Notebook: a 78-residue minibinder against a Prevotellaceae peptidase M15A C-terminal domain-containing protein

Target, Peptidase M15A C-terminal domain-containing protein (Prevotellaceae): MEQILQLNSETHLSSHFVLGEFTRSKYPEVYNIPSHQAIAHLKNLCRWLEVLRERAAQPIVINSGYRSPQLNKRVGGAPTSNHLTGCAADIRTSGMEQAITYAAILLAYARESQQEFDELLIEKNRYGAVWLHFAVRPSTPSASPGNASPSTPSPSSKNRHKVAFIQA
Starting binder, the first reference: MYRISPERARYLVDAFSDFDVEVYARYSDGRIVLVVIITDADGRNALRIRLDIEPGDDDRAEFEEVLAEILRRLEERR

Structure prediction before any mutation:
């Protein structure tokens, strides 16, 4: 007898997050069962989400988590998406203010704990929806590629603030 | 809502005052896309904010005012 992974959706990844929150989708006919490695990545992701939940003092709603290759293709995701490896979650927000608050919590935690994540992106689509995309690094942190730090030497080491208009 | 009010701009400045902030705006296919890159002082982690803004005189002027306010406040905190 085959067990559908959705029947295992109550498996705890952390204190407040269960597997089903990361595997559910609007395409239930599409296979979406993570490998053991993807589950390990999801558990690591949940350590960050627990800090976010605690400091935001509210439940964190996951719009999208793990995506199988078939699901990722169905939703038009990039072939290199961190969702494919269980490293990413798209977090529902009520708007830009909540998204920025969540991002500030994650940035502060990364700095306090001297950890690196892979992606932190707030995006608003043409329909007005605002969400936070957060991704941890895959597998072990022994190879730390870093967020793309500019290699240009900074002559002042001061914080920089600039505005540029760039043609696409 | 993709607009950022002056009150929310001040909130952003307060939350990110110890970070490097770069703001890029590009015009593509009749849309203005603001990309804000906020990097910690060690360059290890970055937040990207992508705001898709439909072109319109009112929306563009308001957006540019919010952006100027954010940058002014960040500069004051240096």
């Amino acid at each position: 007898m085959e067990q559908i992974l959705q029947l295992n959706s109550e498996t705890h990844l952390s204190s407040h997050f269960v597997l089903g929150e990361f595997t559910r989708s609007k395409y239930p006919e599409v296979y979406n069962i993570p490998s053991h490695q993807a589950i390990a990545h999801l558990k690591n992701l949940c350590r960050w989400l627990e800090v976010l939940r605690e400091r935001a003092a509210q439940p964190i709603v996951i719009n999208s988590g793990y995506r199988s290759p078939q699901l990722n293709k169905r939703v038009g995701g990039a072939p290199t998406s961190n969702h494919l490896t269980g490293c990413a979650a798209d977090i529902r927000t009520s708007g830009m203010e909540q998204a920025i608050t969540y991002a500030a919590i994650l940035l502060a935690y990364a700095r306090e704990s001297q950890q690196e994540f892979d992606e932190l992106l707030i995006e608003k689509n043409r329909y007005g929806a605002v969400w936070l995309h957060f991704a941890v690094r895959p597998s072990t942190p022994s190879a730390s590629p870093g967020n793309a730090s500019p290699s240009t030497p900074s002559p002042s080491s001061k914080n920089r603030h600039k505005v540029a208009f760039i043609q696409a | 809502m993709y607009r950022i009010s002056p009150e929310r701009a001040r909130y952003l400045v307060d939350a990110f005052s110890d970070f490097d902030v770069e703001v890029y705006a590009r015009y593509s296919d009749g849309r203005i896309v603001l990309v804000v890159i906020i990097t910690d002082a060690d360059g290890r982690n970055a937040l990207r904010i992508r705001l898709d803004i439909e072109p319109g005189d009112d929306d563009r002027a308001e957006f540019e005012e919010v952006l100027a306010e954010i940058l002014r406040r960040l500069e004051e905190r240096r």

The structures and binding effects in this notebook were all computed from predicted models; none was measured.

1. The first mutant carried Y24H + A46R. Tyr24, in the binder's first strand, hydrogen-bonded to the target's Lys162 and packed against Lys162 and Ala164. Ala46, in the third strand, made only light contact with the target's Phe117 and Leu120. When introduced into this binder, Y24H + A46R was predicted to have no effect on binding to the target, and the reference stayed as it was. His24 kept only a slight touch on Ile166, while Arg46 stayed near Phe117 and Leu120 and also reached His161. The lost tyrosine contacts probably mattered little, although a small gain from Arg46 could have hidden a small cost.

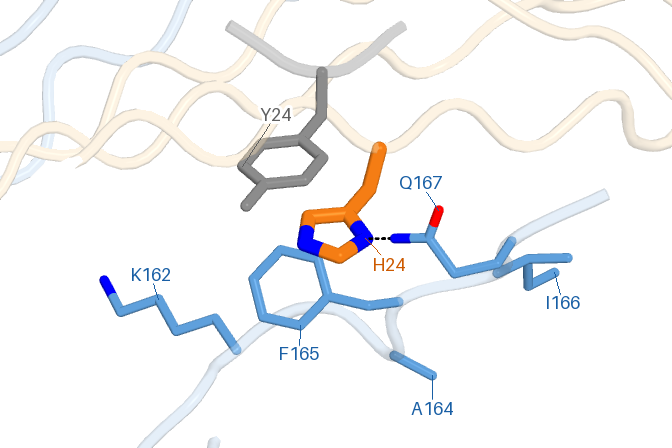
Close-up of Y24H, old side chain gray and new one orange, with the target's Lys162, Ala164, Phe165, Ile166 and Gln167 in blue. Each close-up shows one of several predicted models, with close polar atoms joined by dashes; some don't hold up in repeat predictions, and the text doesn't count them.

2. The next mutant was L47F. Leu47, in the middle of the third strand, packed into a nonpolar patch made by the target's Ala103, Leu107, Leu120 and Ile122. The L47F variant was set against the reference, and its predicted binding to the target was inferior, so the replacement was dropped. The model gave no reliable placement for the complex, so there were no new contacts to read. Phenylalanine is also nonpolar but larger and flatter, so the likely problem was fit rather than polarity.

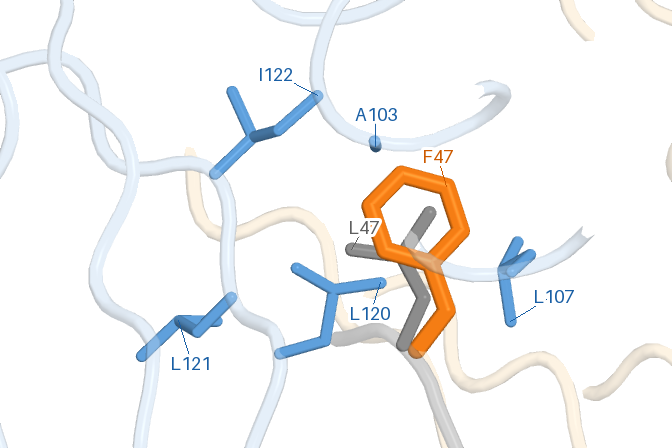
Close-up of L47F, with the target's Ala103, Leu107, Leu120, Leu121 and Ile122 drawn.

3. Y24L returned to the first strand, this time alone. In the reference, Tyr24 still had its hydrogen bond to the target's Lys162 and its packing on Lys162 and Ala164. When Y24L was put into the binder, predicted affinity for the target held, and the reference was kept. Leu24 only brushed the target's Phe165. Leucine cannot replace the tyrosine's side-chain hydrogen bond, so that bond probably contributed little to the predicted binding.

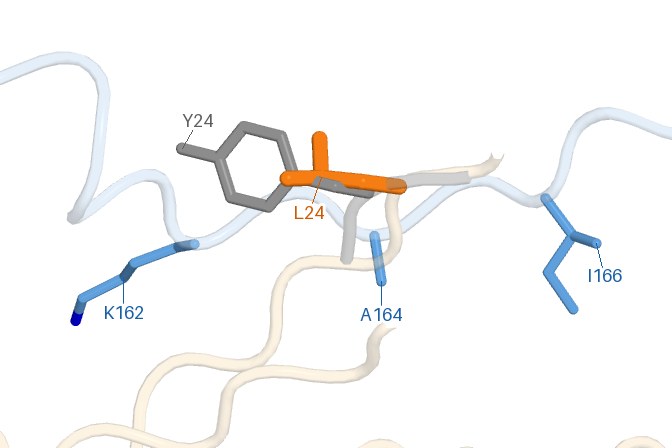
Close-up of Y24L, with the target's Lys162, Ala164 and Ile166 drawn.

4. L47K put a charged side chain at position 47, where Leu47 lay against the target's Ala103, Leu107, Leu120 and Ile122. When introduced into this binder, L47K was predicted to impair binding to the target, and it was not carried forward. As with L47F, the modelled complex could not be placed with confidence. Lysine would bring a positive charge to a nonpolar patch, which is a likely reason for the loss.

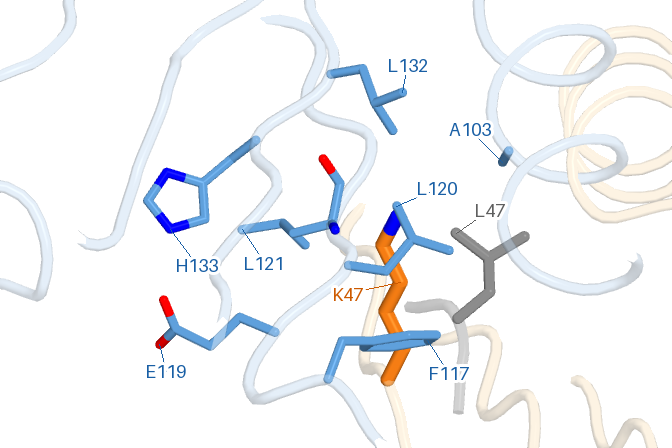
Close-up of L47K, laid onto the earlier design's pose, with the target's Ala103, Phe117, Glu119, Leu120, Leu121, Leu132 and His133 drawn.

5. This mutant combined L51V + R77W. Leu51, in the third strand, lightly touched the target's Met96. Arg77, near the end of the binder's second helix, had no lasting contact with the target. The L51V + R77W variant was set against the reference, and its predicted binding to the target was superior; it became the new reference. The binder shifted on the target. Trp77 now packed on the target's Ala104 and Leu107, and Val51 on Lys124. Glu69 also moved against Glu97, an unfavorable pairing of like charges, and Arg50 lost its packing on Glu123. A large aromatic side chain over nonpolar helix residues is a plausible source of the gain, but the two replacements were never separated.

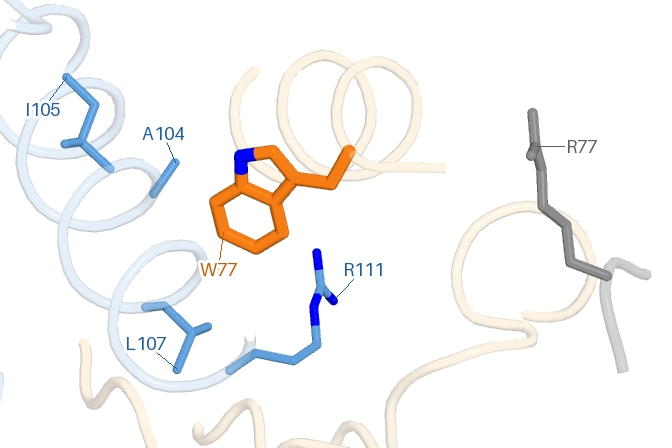
Close-up of R77W, with the old binder laid onto the new pose and the target's Ala104, Ile105, Leu107 and Arg111 drawn.

6. Y2L + Y24I was built on the shifted reference. There, Tyr2, in the loop at the binder's start, only grazed the target's Phe165 and Gln167, and Tyr24 only grazed Ala164. When Y2L + Y24I was put into the binder, predicted affinity for the target held, and the reference was unchanged. Leu2 had no lasting contact, while Ile24 packed on Ala164. With so little contact to lose at either position, a neutral result is unsurprising, and it agrees with the earlier replacements at position 24.

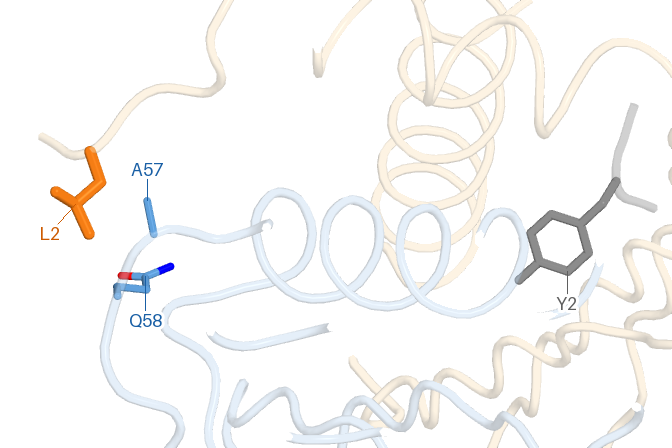
Close-up of Y2L, with the old binder laid onto the new pose and the target's Ala57 and Gln58 drawn.

7. R48H changed a third-strand residue whose backbone hydrogen-bonded with the backbone of the target's Leu120 and Ile122, and whose side chain packed on Leu121. When introduced into this binder, R48H was predicted to improve binding to the target, and it was carried forward. His48 kept the same backbone bonds and the same packing. The pose moved slightly: Arg50 gained packing on Leu121, and Asp52 gained a side-chain hydrogen bond to the backbone of Arg126, while Val13 lost His161 and Glu69 lost its packing on Glu97. Histidine's own contacts do not explain the gain, which may have come through these neighbors.

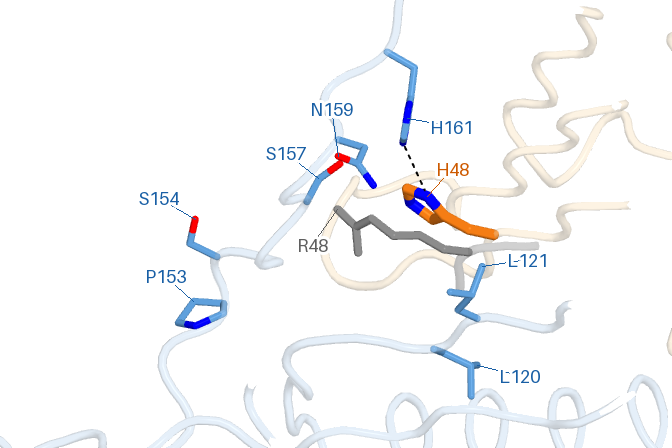
Close-up of R48H, with the target's Leu120, Leu121, Pro153, Ser154, Ser157, Asn159 and His161 drawn.

8. D52E lengthened an acidic side chain near the end of the third strand. Asp52 paired through its backbone with the target's Lys124, packed on Asn125 and Arg126, and used its side chain to hydrogen-bond to the backbone of Arg126. The D52E variant was set against the reference, and its predicted binding to the target was superior, so Glu52 was kept. It retained both kinds of hydrogen bond and the packing on Asn125, but not the packing on Arg126, and the pose shifted again. A negative charge suits a site beside Lys124 and Arg126, but the contacts do not show why the longer acid did better.

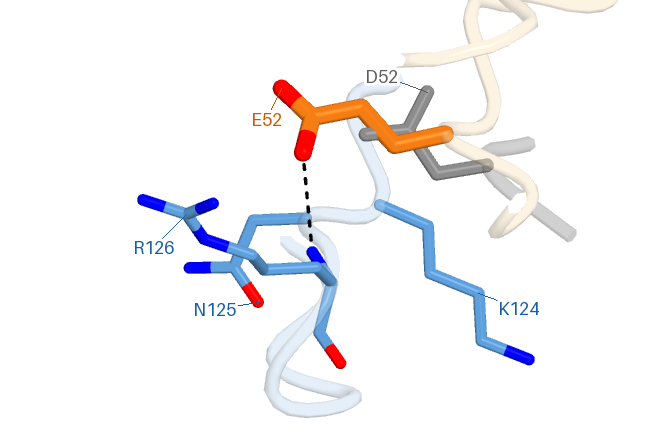
Close-up of D52E, with the target's Lys124, Asn125 and Arg126 drawn.

9. R3A + R8E removed two positive charges near the binder's start. Arg3, in the opening loop, and Arg8, in the first helix, had no lasting contact with the target in the current reference, though Arg8 had formed a salt bridge with the target's Glu97 in the starting design. When R3A + R8E was put into the binder, predicted affinity for the target fell, and the reference stood. Ala3 lightly touched Phe165, Glu8 touched nothing steadily, and Arg73 gained a hydrogen bond to Thr101 as the pose shifted. Placing an acid on the side of the binder that had faced Glu97 may have been unfavorable, but the replacements were not tested apart.

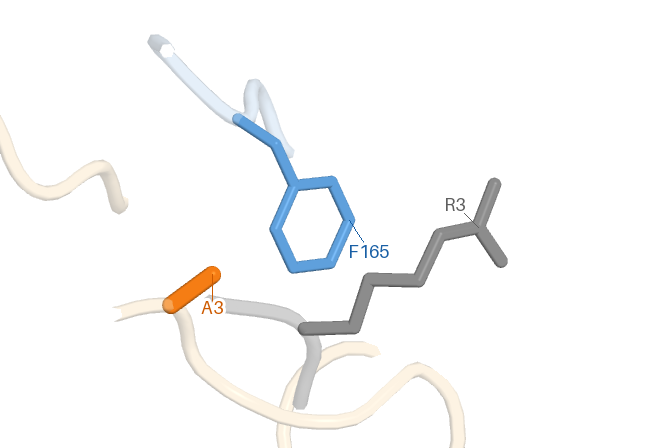
Close-up of R3A, with the old binder laid onto the new pose and the target's Phe165 drawn.

10. M1Q + R26M altered the first residue and one in the first strand. Met1 lightly touched the target's Gln167, and Arg26 shared a backbone hydrogen bond with Ile166. When introduced into this binder, M1Q + R26M was predicted to have no effect on binding to the target, and neither replacement was retained. Gln1 packed on Gln167, but Met26 lost the backbone bond and only grazed Ala168. Arg50 also lost its packing on Leu121. Small gains and losses may have cancelled, or this edge may simply matter little.

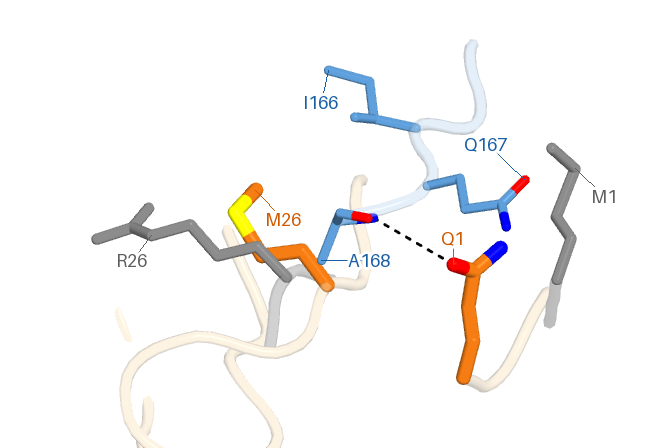
Close-up of M1Q + R26M, with the old binder laid onto the new pose and the target's Ile166, Gln167 and Ala168 drawn.

11. V66S + E76A changed two residues of the second helix, Val66 and Glu76, neither of which had a lasting contact with the target. The V66S + E76A variant was set against the reference, and its predicted binding to the target was superior; it became the new reference. Ser66 and Ala76 also stayed clear of the target. The one recorded gain was elsewhere, where Ile49 now packed on Ile100. The benefit was therefore indirect, and it cannot be assigned to either replacement.

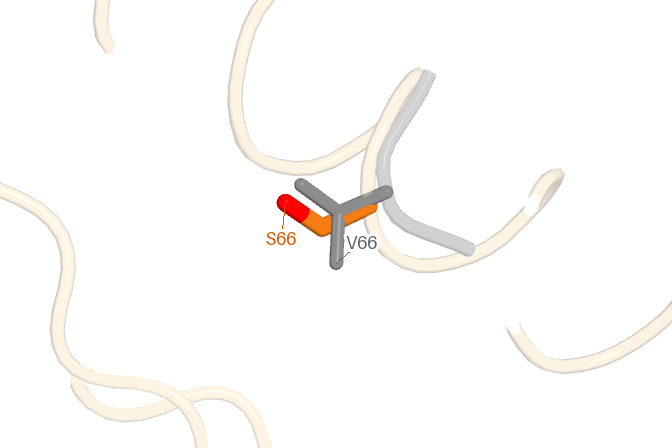
Close-up of V66S, with no target residue near enough to be drawn.

12. R31M + I53L paired two strand positions. Arg31, in the second strand, packed on the target's Arg126 despite the like charges. Ile53, in the third strand, had no lasting contact. When R31M + I53L was put into the binder, predicted affinity for the target fell, and the reference was retained. Met31 still packed on Arg126, and Leu53 touched nothing steadily. Leu47 gained Leu107, Arg50 a salt bridge with Glu123, and Glu52 packing on Arg126. Against that, Ile49 lost Ile100, Arg50 lost Leu121, and Ile70 lost Met96. Relieving the charge clash at position 31 was not enough to help this pair, and the contacts do not show which replacement did the harm.

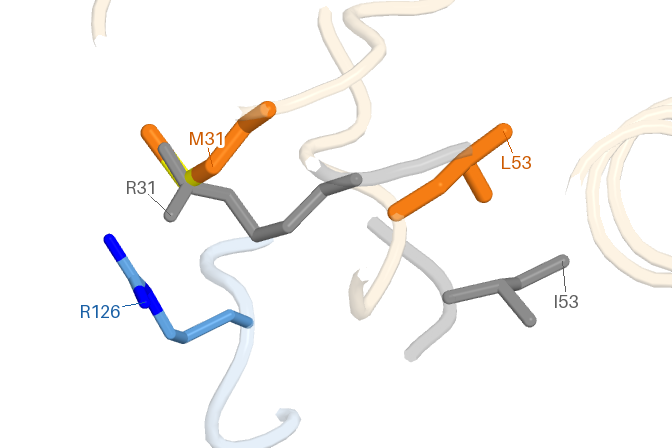
Close-up of R31M + I53L, with the target's Arg126 drawn.

13. Y11F + E69D made two conservative changes. Tyr11, in the first helix, had no lasting contact with the target, and Glu69, in the second, lightly touched Met96. When introduced into this binder, Y11F + E69D was predicted to have no effect on binding to the target, so the reference did not change. Phe11 remained out of contact, Asp69 kept the light touch on Met96, and Arg73 packed on Met96 after a shift in pose. Such similar side chains, so little involved with the target, probably gave the interface little to respond to.

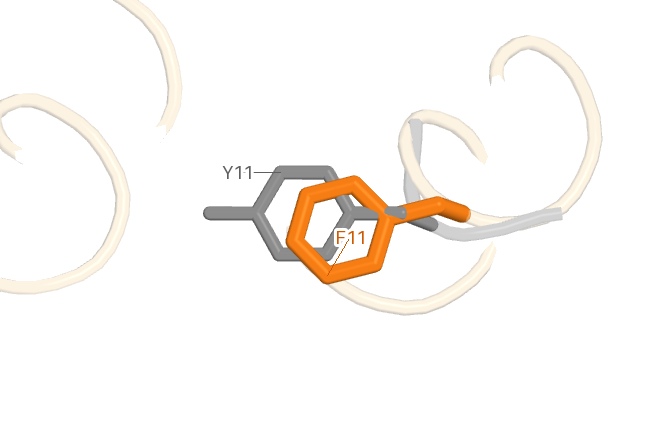
Close-up of Y11F, with no target residue near enough to be drawn.

14. I53L was then tried alone, again replacing a third-strand residue without lasting target contact. The I53L variant was set against the reference, and its predicted binding to the target was inferior, so Ile53 stayed. Leu53 made no steady contact either. Tyr24 gained packing on Ala164, Arg44 a side-chain hydrogen bond to the backbone of Gln114, and Glu52 packing on Arg126, but Ile49 lost Ile100. This replacement was thus enough on its own to lower predicted binding, probably indirectly, since the two side chains are equally nonpolar and differ only in shape.

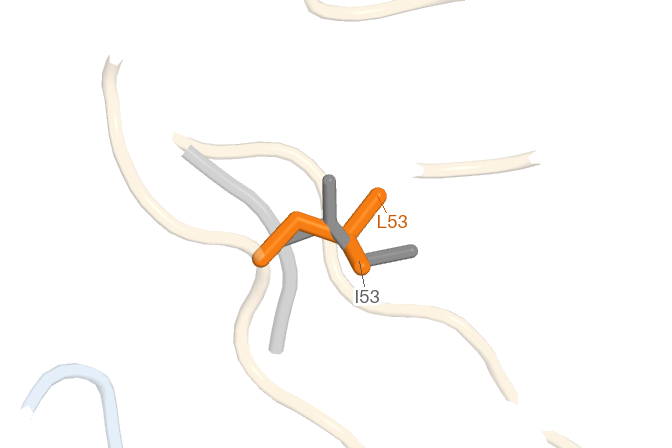
Close-up of I53L, with no target residue near enough to be drawn.

15. D20I replaced an acidic residue at the start of the first strand, where Asp20 packed on the target's His161. When D20I was put into the binder, predicted affinity for the target fell, and the replacement was discarded. Ile20 had no lasting contact, the pose shifted, and Ile49 again lost Ile100, although Arg44 gained a side-chain hydrogen bond to the backbone of Gln114. An acid probably suits the neighborhood of His161 better than a greasy side chain does.

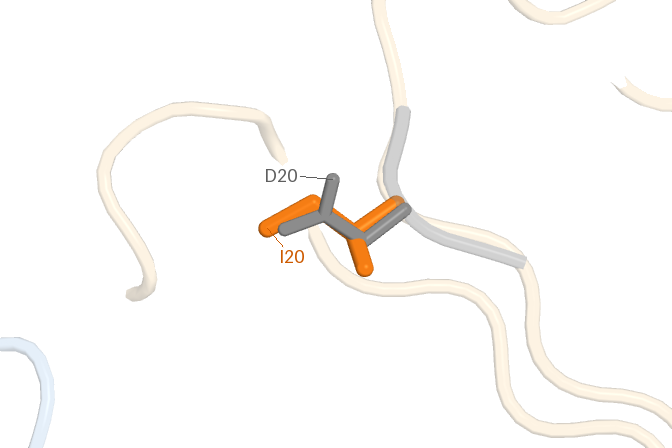
Close-up of D20I, with the old binder laid onto the new pose and no target residue near enough to be drawn.

16. A46S revisited the third-strand alanine that lightly touched the target's Phe117 and Leu120. When introduced into this binder, A46S was predicted to have no effect on binding to the target, and Ala46 remained. Ser46 kept the same light contacts, while Val13 regained packing on His161. A small polar group seems to be tolerated here, without adding anything.

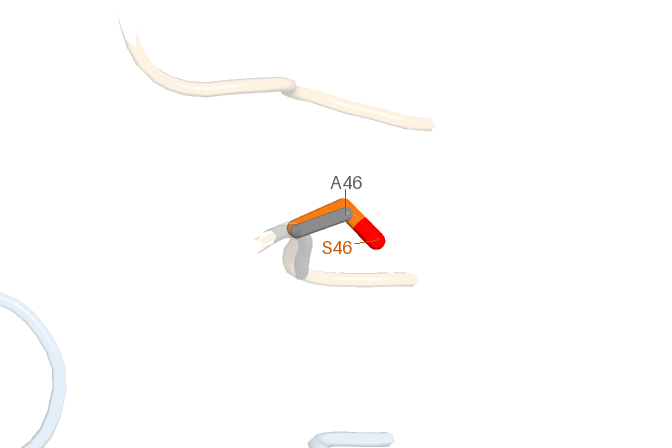
Close-up of A46S, with no target residue near enough to be drawn.

17. Y11F was tested without a partner. Tyr11 still had no lasting contact with the target. The Y11F variant was set against the reference, and its predicted binding to the target was indistinguishable, so Tyr11 stayed. Phe11 also kept clear of the target, though the pose shifted and Leu47 gained packing on Leu107. The tyrosine's hydroxyl is probably not needed for binding.

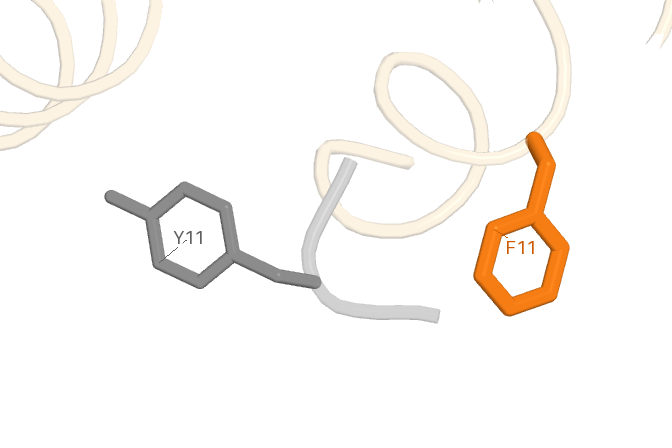
Close-up of Y11F, with the old binder laid onto the new pose and no target residue near enough to be drawn.

The best design overall was the V66S + E76A mutant, which also carried L51V, R77W, R48H and D52E. Its predicted binding was far better than that of the starting binder, and its modelled interface was confident.

Final binder: MYRISPERARYLVDAFSDFDVEVYARYSDGRIVLVVIITDADGRNALHIRVEIEPGDDDRAEFEESLAEILRRLEAWR

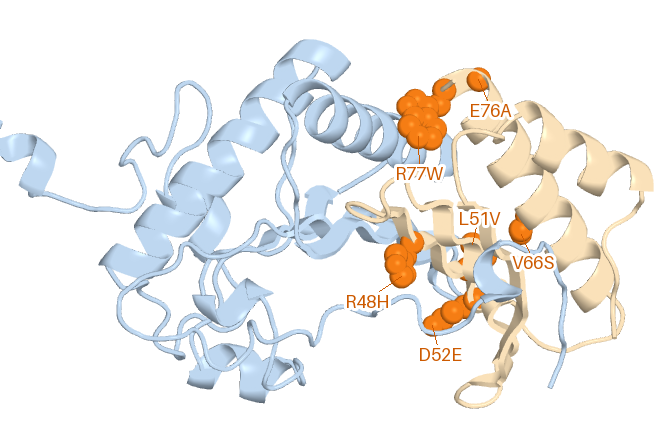
The whole final complex, target pale blue and binder pale orange, with the side chains that differ from the starting binder shown as orange spheres.

What the predictions favor for this target is a third strand that pairs with the target's Leu120 to Lys124 and keeps a well-fitted nonpolar face. Position 47 needs leucine or something close to it, since both a larger aromatic and a charged residue were predicted to be worse. Ile49 belongs to the same face, against the target's Met96, Ile100 and Ile122. Position 53 favored isoleucine over leucine, even without direct contact.

Charge should be matched locally. Acids suit positions 20 and 52, near the target's His161 and its Lys124 and Arg126, and glutamate was preferred to aspartate at 52. In the final model, the binder's Arg44 and Arg73 formed salt bridges with the target's Glu116 and Glu97, and Glu22 formed one with Arg160. Those three were never varied, so their value is inferred from contacts alone. Asn45, also untested, used its side chain to hydrogen-bond to the backbone of Gln115 and Phe117.

On the second helix, a large aromatic at position 77 is a promising cover for the target's Ala104, though its benefit was seen only together with L51V. Histidine at 48 was favored for reasons the contacts leave open. Positions 11, 24 and 46 tolerated their replacements and are poor places to look for large gains. The things to avoid are poorly fitting or charged side chains at 47, a nonpolar residue at 20, and the assumption that a residue without target contact can be changed freely.